Interviewer: What is the target, and where does the binder sit?

Designer: It is the probable cyclase otaY from Aspergillus niger. The binder, a nanobody, covers a loop and the neighboring helix. All structures and binding effects here are computed, not measured.

Interviewer: The target sequence is: MDLKSRAETFLTTIVNRRETASIEHYLHPDAQFKHNDLPSMSTAELLAFWPQVLDESPDFRVQILATIAEGLRVWVYSRVEGRLGKGVMDDVHMLEFDGNGLLIRSRGIQREVVEEMEK

The starting nanobody is: QVQLVESGGGLVQAGGSLRLSCAASGFIDSIQRVAWFRRAPGKEREFVAAIFLDEDFAFYTDSVKGRFTISRDHAKNTVSLQMNSLRPEDTAVYYCAADSVDEDTGEDLDYWGQGTRVTVSA

A model of the two together, with the target as the first chain:
């Protein structure tokens, strides 16, 4: 199983293709998802969370910049933009899969990219 | 220390509305998310709706989306769940929960209310 491609496809399917109904088959039912300093979300919460993000942010897009994997862990560095009320962001999703290719844990860290004025 | 008290439950006919409130005491500024869960008789507790307070971002399980609205009144330290177009399958005990994250360990810290009963008659 190519977990790099699976992780990249998971992210682009949600955001770029906006196919939130299909992400359920990527997820372990007991998974935990943590983003920045927010409390962890369960699978049920994540399945509710992403449709709402996409509904309020019609231009939300992700660009995969780099992906590295070791065993069942995949780290995906991406650039995201189009989130309502937010600028361009650098994003790292640190994903952990089980032996069947289901996502069982993730941690996402984002920060806004502030464009500096050139001198 | 945070304490949560739910109110607003009761008996209502299908198609009707109820407004649940979750009042928090203590240091509400440390709370990052408030959520509503429900447990119907003989079933496991399930997620209903949540709001991330810093982002004022709300999200809902599919079966209630478009009918329920979660909102925050910052001045009153309350989070409300407006439930419209109620159906008999919405019958459950509704719990509010609040959580934050321990900055040193990254562990979730959560608080639960005692629950308020909602009964929707056909």
């Amino acid at each position: 199983m190519d977990l790099k491609s699976r992780a990249e496809t998971f992210l682009t399917t949600i955001v770029n293709r906006r196919e939130t109904a299909s992400i359920e088959h990527y997820l372990h039912p007991d998974a935990q998802f943590k983003h920045n300093d927010l409390p962890s979300m369960s699978t049920a919460e994540l399945l509710a969370f992403w449709p709402q993000v996409l509904d309020e942010s019609p231009d939300f897009r992700v660009q995969i910049l780099a992906t590295i994997a070791e065993g069942l862990r995949v780290w995906v560095y991406s650039r995201v933009e189009g989130r309502l009320g937010k600028g361009v962001m650098d994003d790292v999703h640190m994903l952990e899969f089980d032996g069947n290719g289901l996502l069982i844990r993730s941690r996402g860290i984002q920060r806004e990219v502030v464009e500096e004025m050139e001198k | 220390q945070v304490q949560l008290v739910e109110s607003g439950g009761g008996l209502v006919q299908a198609g009707g509305s109820l407004r649940l409130s979750c009042a928090a005491s203590g240091f509400i500024d440390s709370i990052q998310r408030v959520a509503w869960f429900r447990r119907a008789p003989g079933k496991e507790r399930e997620f209903v709706a949540a709001i991330f307070l810093d982002e004022d971002f709300a999200f809902y399980t599919d079966s209630v989306k478009g009918r329920f609205t979660i909102s925050r009144d910052h001045a009153k330290n309350t989070v409300s769940l407006q439930m419209n177009s109620l159906r008999p399958e919405d019958t459950a005990v509704y719990y509010c929960a609040a959580d934050s994250v321990d900055e040193d360990t990254g562990e979730d810290l959560d608080y639960w209310g005692q629950g308020t009963r909602v009964t929707v008659s056909a």

Numbering runs sequentially along each chain, with no antibody scheme. Swapped residues are always the binder's, and their partners the target's.

We begin with valine in place of Gln32, asparagine in place of Arg33 and glutamine in place of Asp108. Gln32 grazes the loop; Arg33 and Asp108 hydrogen-bond to target Ser40 and form salt bridges with Glu45 and Lys34, respectively. How does the interaction change?

Designer: It is predicted to be greatly diminished, with no reliable placement of the binder. Removing both charged anchors is a plausible cause.

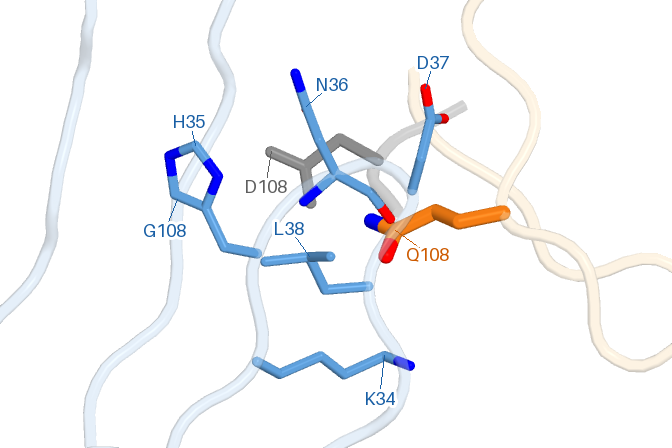
Glutamine (orange) in place of Asp108 (gray, old binder overlaid on the new pose), with target residues including Lys34 and Asp37 (blue). Dashes in these pictures mark polar contacts in a single prediction; only those that persist from model to model count as bonds in the text.

Interviewer: Take lysine in place of Arg33, leucine in place of Phe52 and asparagine in place of Asp99. Arg33 and Asp99 touch target Pro39; Phe52 meets Leu38 and Phe49. What happens to the complex's strength?

Designer: Predicted strength rises sharply, making this the running best. Lys33 keeps the Ser40 and Glu45 bonds, while Leu52 makes little contact. Shedding a negative charge near an acidic site may help, though that swap is not isolated.

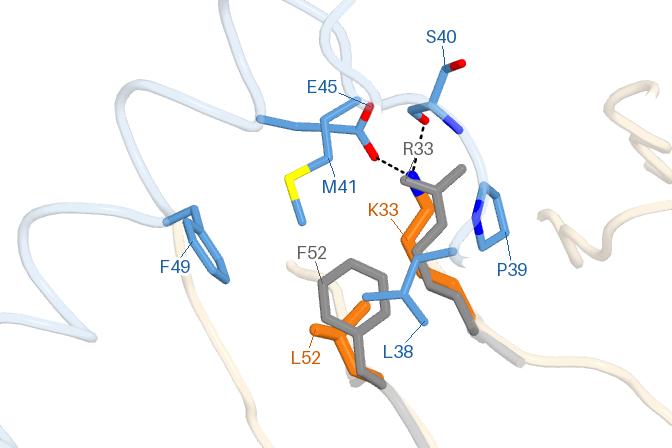
Lysine in place of Arg33 and leucine in place of Phe52, with target Leu38, Ser40, Glu45 and Phe49.

Interviewer: Now phenylalanine in place of Leu52, aspartate in place of Glu107 and tyrosine in place of Leu109. Leu52 skims the target; the others lack steady contact. True or false: binding changes very little.

Designer: True, as modelled, so the running best stays. Phe52 nestles against target Leu38, Pro39, Met41 and Phe49, and Tyr109 hydrogen-bonds to Glu45. Packing lost elsewhere may offset this.

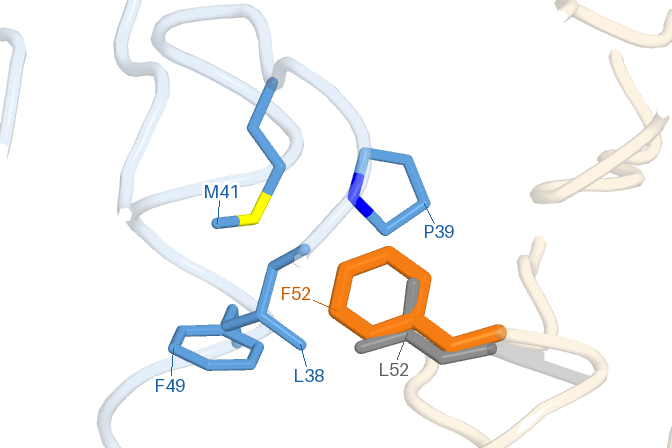
Phenylalanine in place of Leu52, with target Leu38, Pro39, Met41 and Phe49.

Interviewer: Binder Phe57 lies along the target helix, on Phe49, Gln52, Val53 and Glu56. Does methionine in its place sacrifice strength?

Designer: No, predicted strength is preserved, though the swap is not kept. Methionine retains all but Glu56, suggesting that a flexible hydrophobic chain can stand in for the ring.

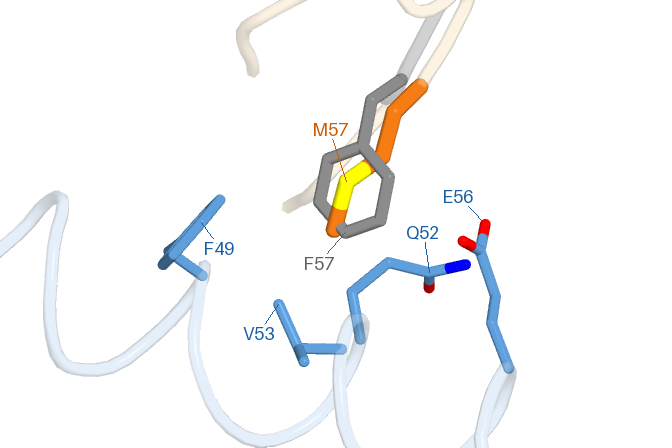
Methionine in place of Phe57, with target Phe49, Gln52, Val53 and Glu56.

Interviewer: Consider tyrosine in place of Ala35, leucine in place of Phe57 and tryptophan in place of Phe59. Ala35 just reaches target Glu45, and both phenylalanines cover the helix. Is binding diminished?

Designer: Yes, severely in the prediction, which finds no dependable arrangement. Two larger side chains might crowd the helix, but there are no contacts to confirm that.

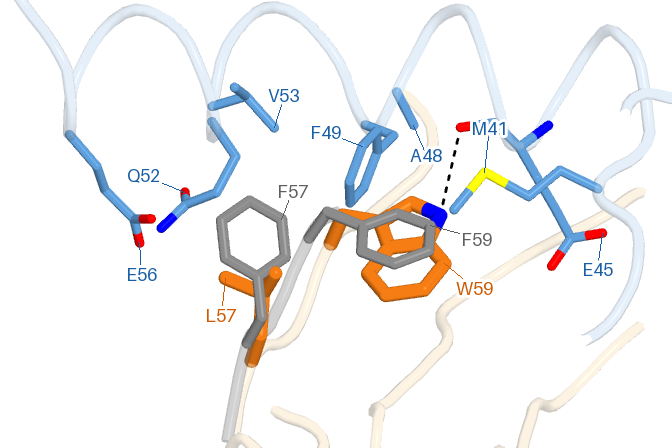
Tryptophan in place of Phe59 and leucine in place of Phe57, with target Glu45, Phe49 and Gln52.

Interviewer: This candidate has isoleucine in place of Gln32, leucine in place of Glu55 and serine in place of Asp108. Gln32 hydrogen-bonds to target Asp37's backbone, Glu55 brushes Leu38, and Asp108 holds Lys34 and Ser40. How is the interaction altered?

Designer: The computed interaction is diminished. Ile32 still touches Pro39 but lacks the hydrogen bond, and Ser108 scarcely reaches Ser40. Those lost polar bonds probably explain it.

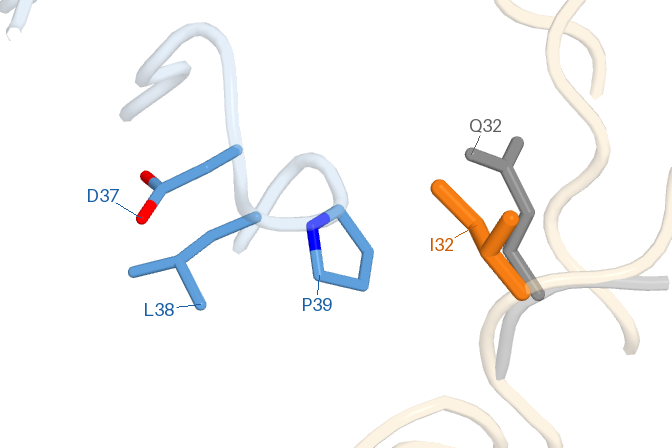
Isoleucine in place of Gln32, with target Asp37, Leu38 and Pro39.

Interviewer: Try threonine in place of Ile28, arginine in place of Gln32 and threonine in place of Ser100. Ile28 has no steady partner, Gln32 bonds to target Asp37, and Ser100 grazes Pro39. What does that do to the complex?

Designer: Nothing notable is predicted, and the swaps are dropped. Neither threonine engages the target. Arg32 keeps the backbone bond, presumably because it too is a hydrogen-bond donor.

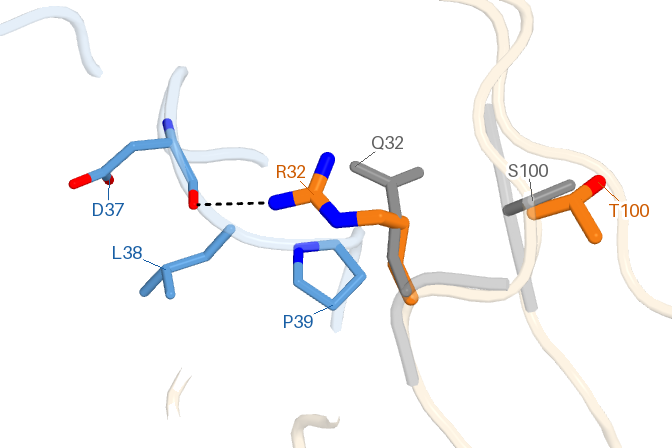
Arginine in place of Gln32 and threonine in place of Ser100, with target Asp37 and Pro39.

Interviewer: Next come arginine in place of Lys33, lysine in place of Glu103 and threonine in place of Asp110. Only Lys33 has steady partners, target Ser40 and Glu45. True or false: binding hardly changes.

Designer: True in the prediction, so the running best stands. Arg33 keeps both partners and adds Pro39, while the other two still make no lasting contact.

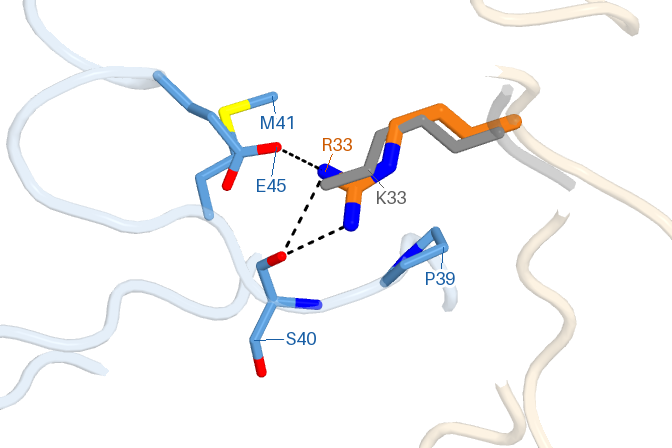
Arginine in place of Lys33, with target Pro39, Ser40 and Glu45.

Interviewer: Suppose methionine in place of Leu52, isoleucine in place of Asn99 and leucine in place of Asp108. Leu52 sits loosely, Asn99 rests on target Pro39, and Asp108 grips Lys34 and Ser40. Is strength sacrificed?

Designer: Yes, a great deal of predicted strength. Met52 packs more closely, but Ile99 leaves Pro39 and Leu108 cannot make aspartate's bonds. The loosened hold on the loop likely dominates.

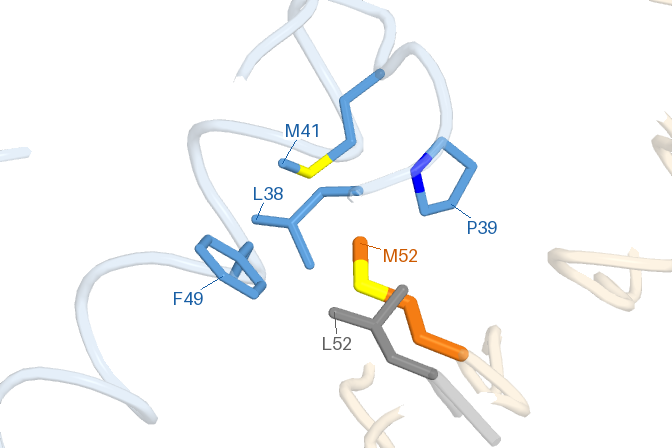
Methionine in place of Leu52, with target Pro39, Met41 and Phe49.

Interviewer: What about just arginine in place of Lys33, the partner of target Ser40 and Glu45? Is binding diminished?

Designer: Yes, predicted binding is diminished. Arginine keeps both and adds Pro39, while binder Phe47 loses target Ala44. The contacts don't clearly explain why lysine is favored in this setting.

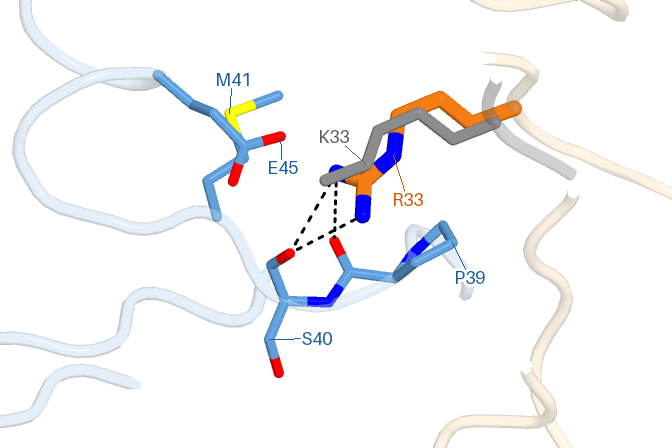
Arginine in place of Lys33, with target Pro39, Ser40, Met41 and Glu45.

Interviewer: And just phenylalanine in place of Leu52, which skims target Leu38, Met41 and Phe49? How does that alter the interaction?

Designer: The modelled interaction is enhanced, and this becomes the running best. The ring presses against all three, probably filling that hydrophobic patch better. So the earlier gain likely came despite leucine.

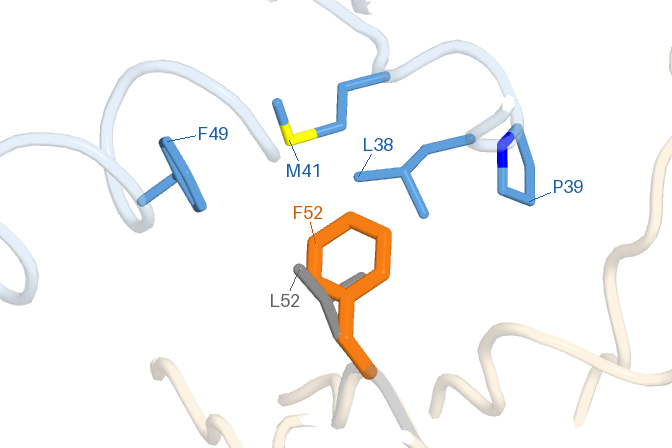
Phenylalanine in place of Leu52, with target Leu38, Met41 and Phe49.

Interviewer: Now arginine in place of Lys33, tyrosine in place of Phe52 and glycine in place of Asn99. The old residues meet target Ser40 and Glu45, the hydrophobic patch, and Pro39, respectively. What happens to strength?

Designer: It is predicted to weaken slightly. Arg33 and Tyr52 keep those contacts, but Gly99 hardly reaches Pro39. Either that lost packing or the arginine could contribute.

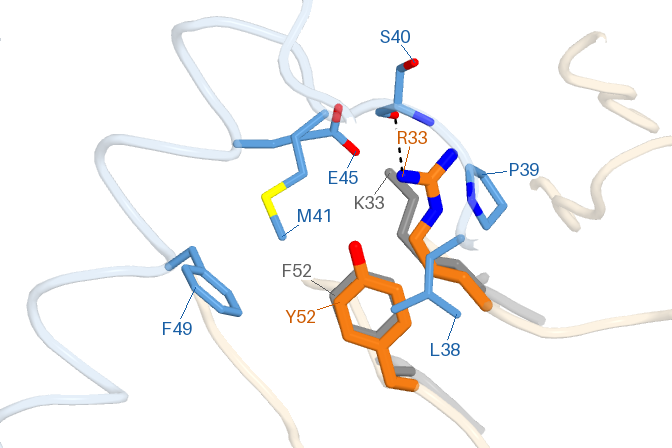
Tyrosine in place of Phe52 and arginine in place of Lys33, with target Leu38, Glu45 and Phe49.

Interviewer: Binder Gln32 bonds to target Asp37's backbone and leans on Pro39. Does aspartate in its place sacrifice strength?

Designer: Yes, computed strength is sacrificed. Pro39 contact survives, but the hydrogen bond goes, along with some helix packing. Aspartate cannot donate that bond and may be repelled by Asp37.

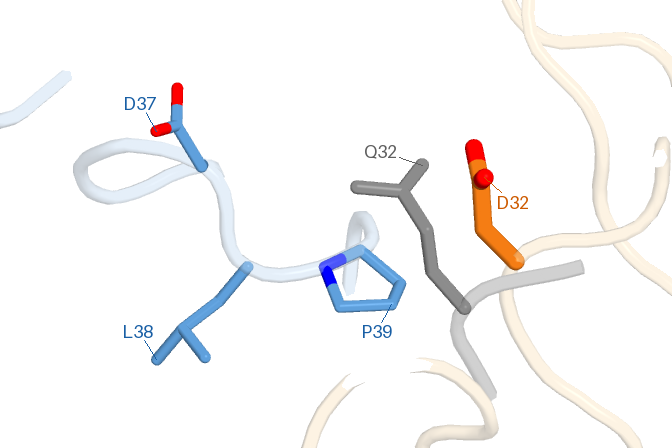
Aspartate in place of Gln32, with target Asp37, Leu38 and Pro39.

Interviewer: Take threonine in place of Ile28, arginine in place of Lys33 and valine in place of Asn99. Ile28 lacks steady contact, Lys33 holds target Ser40 and Glu45, and Asn99 touches Pro39. Is binding diminished?

Designer: Yes, greatly, by prediction. The new residues keep those contacts, but binder Gln32, Phe47 and Val101 lose links to target Asp37, Ala44 and Leu38. That hints at a shifted fit without fully explaining the drop.

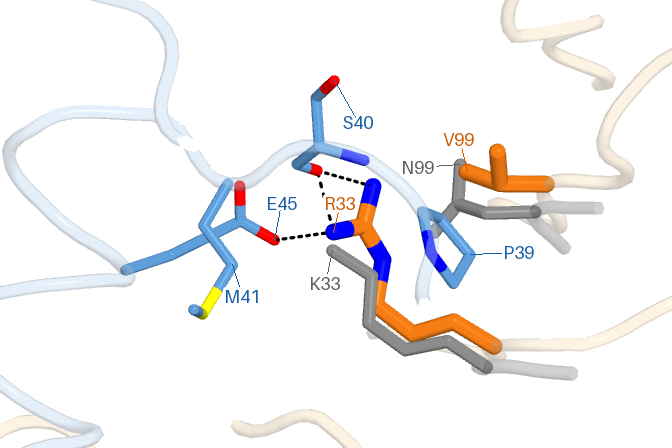
Arginine in place of Lys33 and valine in place of Asn99, with target Pro39, Ser40 and Glu45.

Interviewer: This candidate has arginine in place of Gln32, leucine in place of Phe52 and tyrosine in place of Leu109. Gln32 bonds to target Asp37, Phe52 covers the patch, and Leu109 has no regular partner. True or false: binding changes little.

Designer: True, as computed, and nothing is kept. Arg32 preserves the bond, while Leu52 gives up Leu38 and Phe49. Tyr109's new hydrogen bond to Glu45 may compensate.

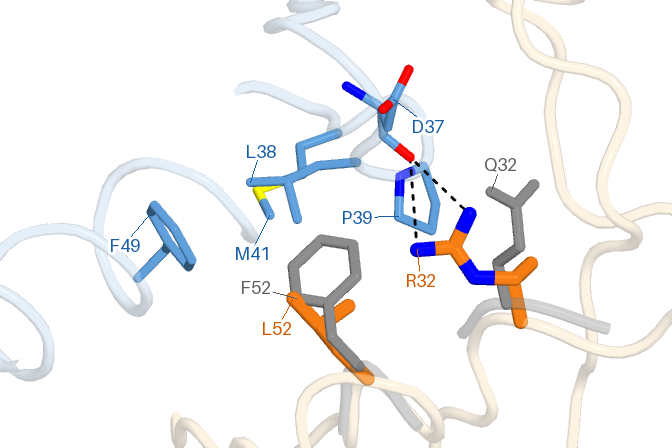
Leucine in place of Phe52 and arginine in place of Gln32, with target Asp37, Pro39 and Met41.

Interviewer: Consider serine in place of Ala58, isoleucine in place of Val101 and tryptophan in place of Gly106. Ala58 brushes target Gln52, Val101 rests on Leu38 and Pro39, and Gly106 grazes Lys34. Does this cost strength?

Designer: Yes, the predicted loss is large. Ser58 changes little, but Ile101 and Trp106 make no steady contact, and binder Asp108 loses its salt bridge. Added bulk may distort the binder's CDR3 loop, which carries all three.

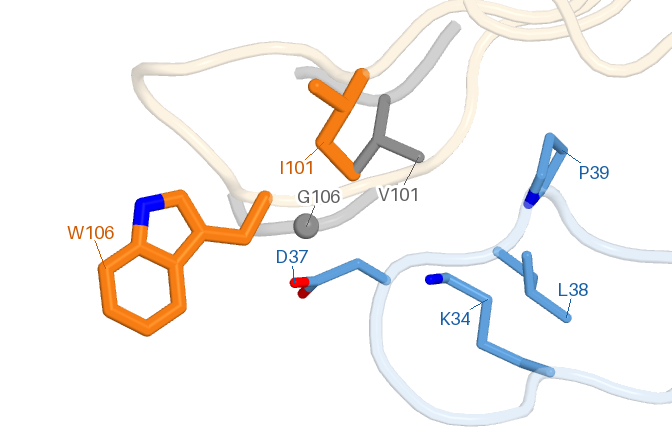
Isoleucine in place of Val101 and tryptophan in place of Gly106, with target Lys34, Leu38 and Pro39.

Interviewer: Try arginine in place of Lys33, glutamine in place of Phe52 and phenylalanine in place of Asn99. Lys33 holds target Ser40 and Glu45, Phe52 the patch, and Asn99 Pro39. How does the interaction change?

Designer: It is predicted to be slightly enhanced, giving a new running best. Arg33 gives up Glu45 but bonds to the backbones of both Pro39 and Ser40. Binder Gln52 touches only Leu38, and Phe99 lies on Pro39. Aromatic rings suit proline, which may help, but no swap can be credited alone.

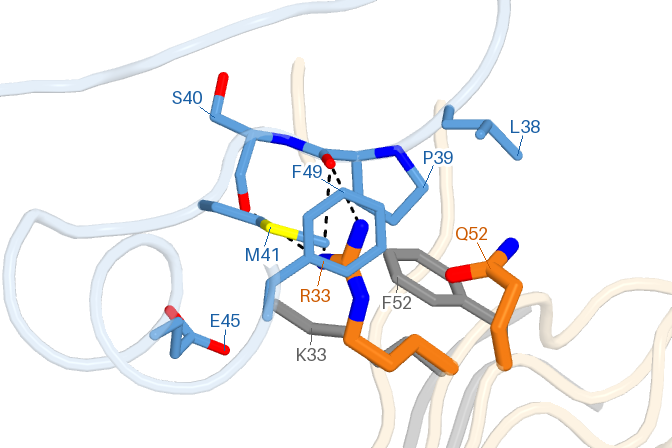
Arginine in place of Lys33 and glutamine in place of Phe52, with target Leu38, Pro39 and Ser40.

Interviewer: Which candidate is best overall?

Designer: That one, with this sequence: QVQLVESGGGLVQAGGSLRLSCAASGFIDSIQRVAWFRRAPGKEREFVAAIQLDEDFAFYTDSVKGRFTISRDHAKNTVSLQMNSLRPEDTAVYYCAAFSVDEDTGEDLDYWGQGTRVTVSA

It differs from the start only by glutamine in place of Phe52 and phenylalanine in place of Asp99. Its predicted binding is far better, and the interface is modelled with confidence.

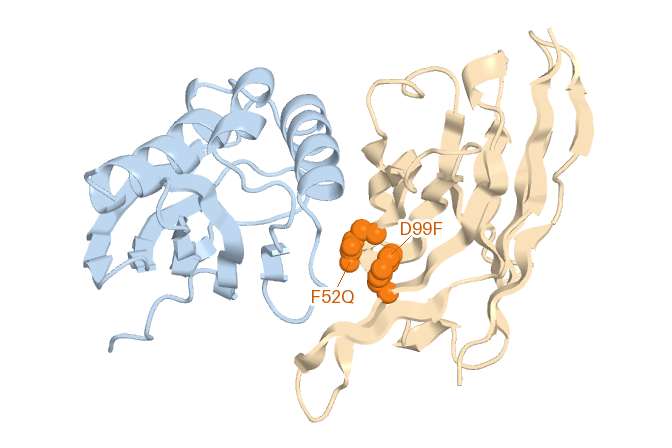
The whole final complex, target pale blue and binder pale orange, with side chains that differ from the start as orange spheres.

Interviewer: So what does this target want from a binder?

Designer: Along the target loop, the predictions favor polar anchors: a donor such as glutamine or arginine at binder position 32 for Asp37's backbone, a positive side chain at 33 for Ser40's backbone, and Asp108 for Lys34 and Ser40. On the helix they favor hydrophobic cover from binder Phe47, Phe57 and Phe59, with methionine tolerated at 57. Binder Glu55 adds salt bridges to target Arg83 and Lys86, and binder Lys65 one to target Asp55.

Binder positions 33, 52 and 99 seem best chosen together. With Asn99, single swaps favor Lys33 over arginine and Phe52 over leucine, yet Arg33, Gln52 and Phe99 combined edge ahead. The predictions disfavor aspartate at 32 and, judging only from combined swaps, losing Asp108, branched aliphatic residues at 99, and extra bulk at 35, 59, 101 and 106.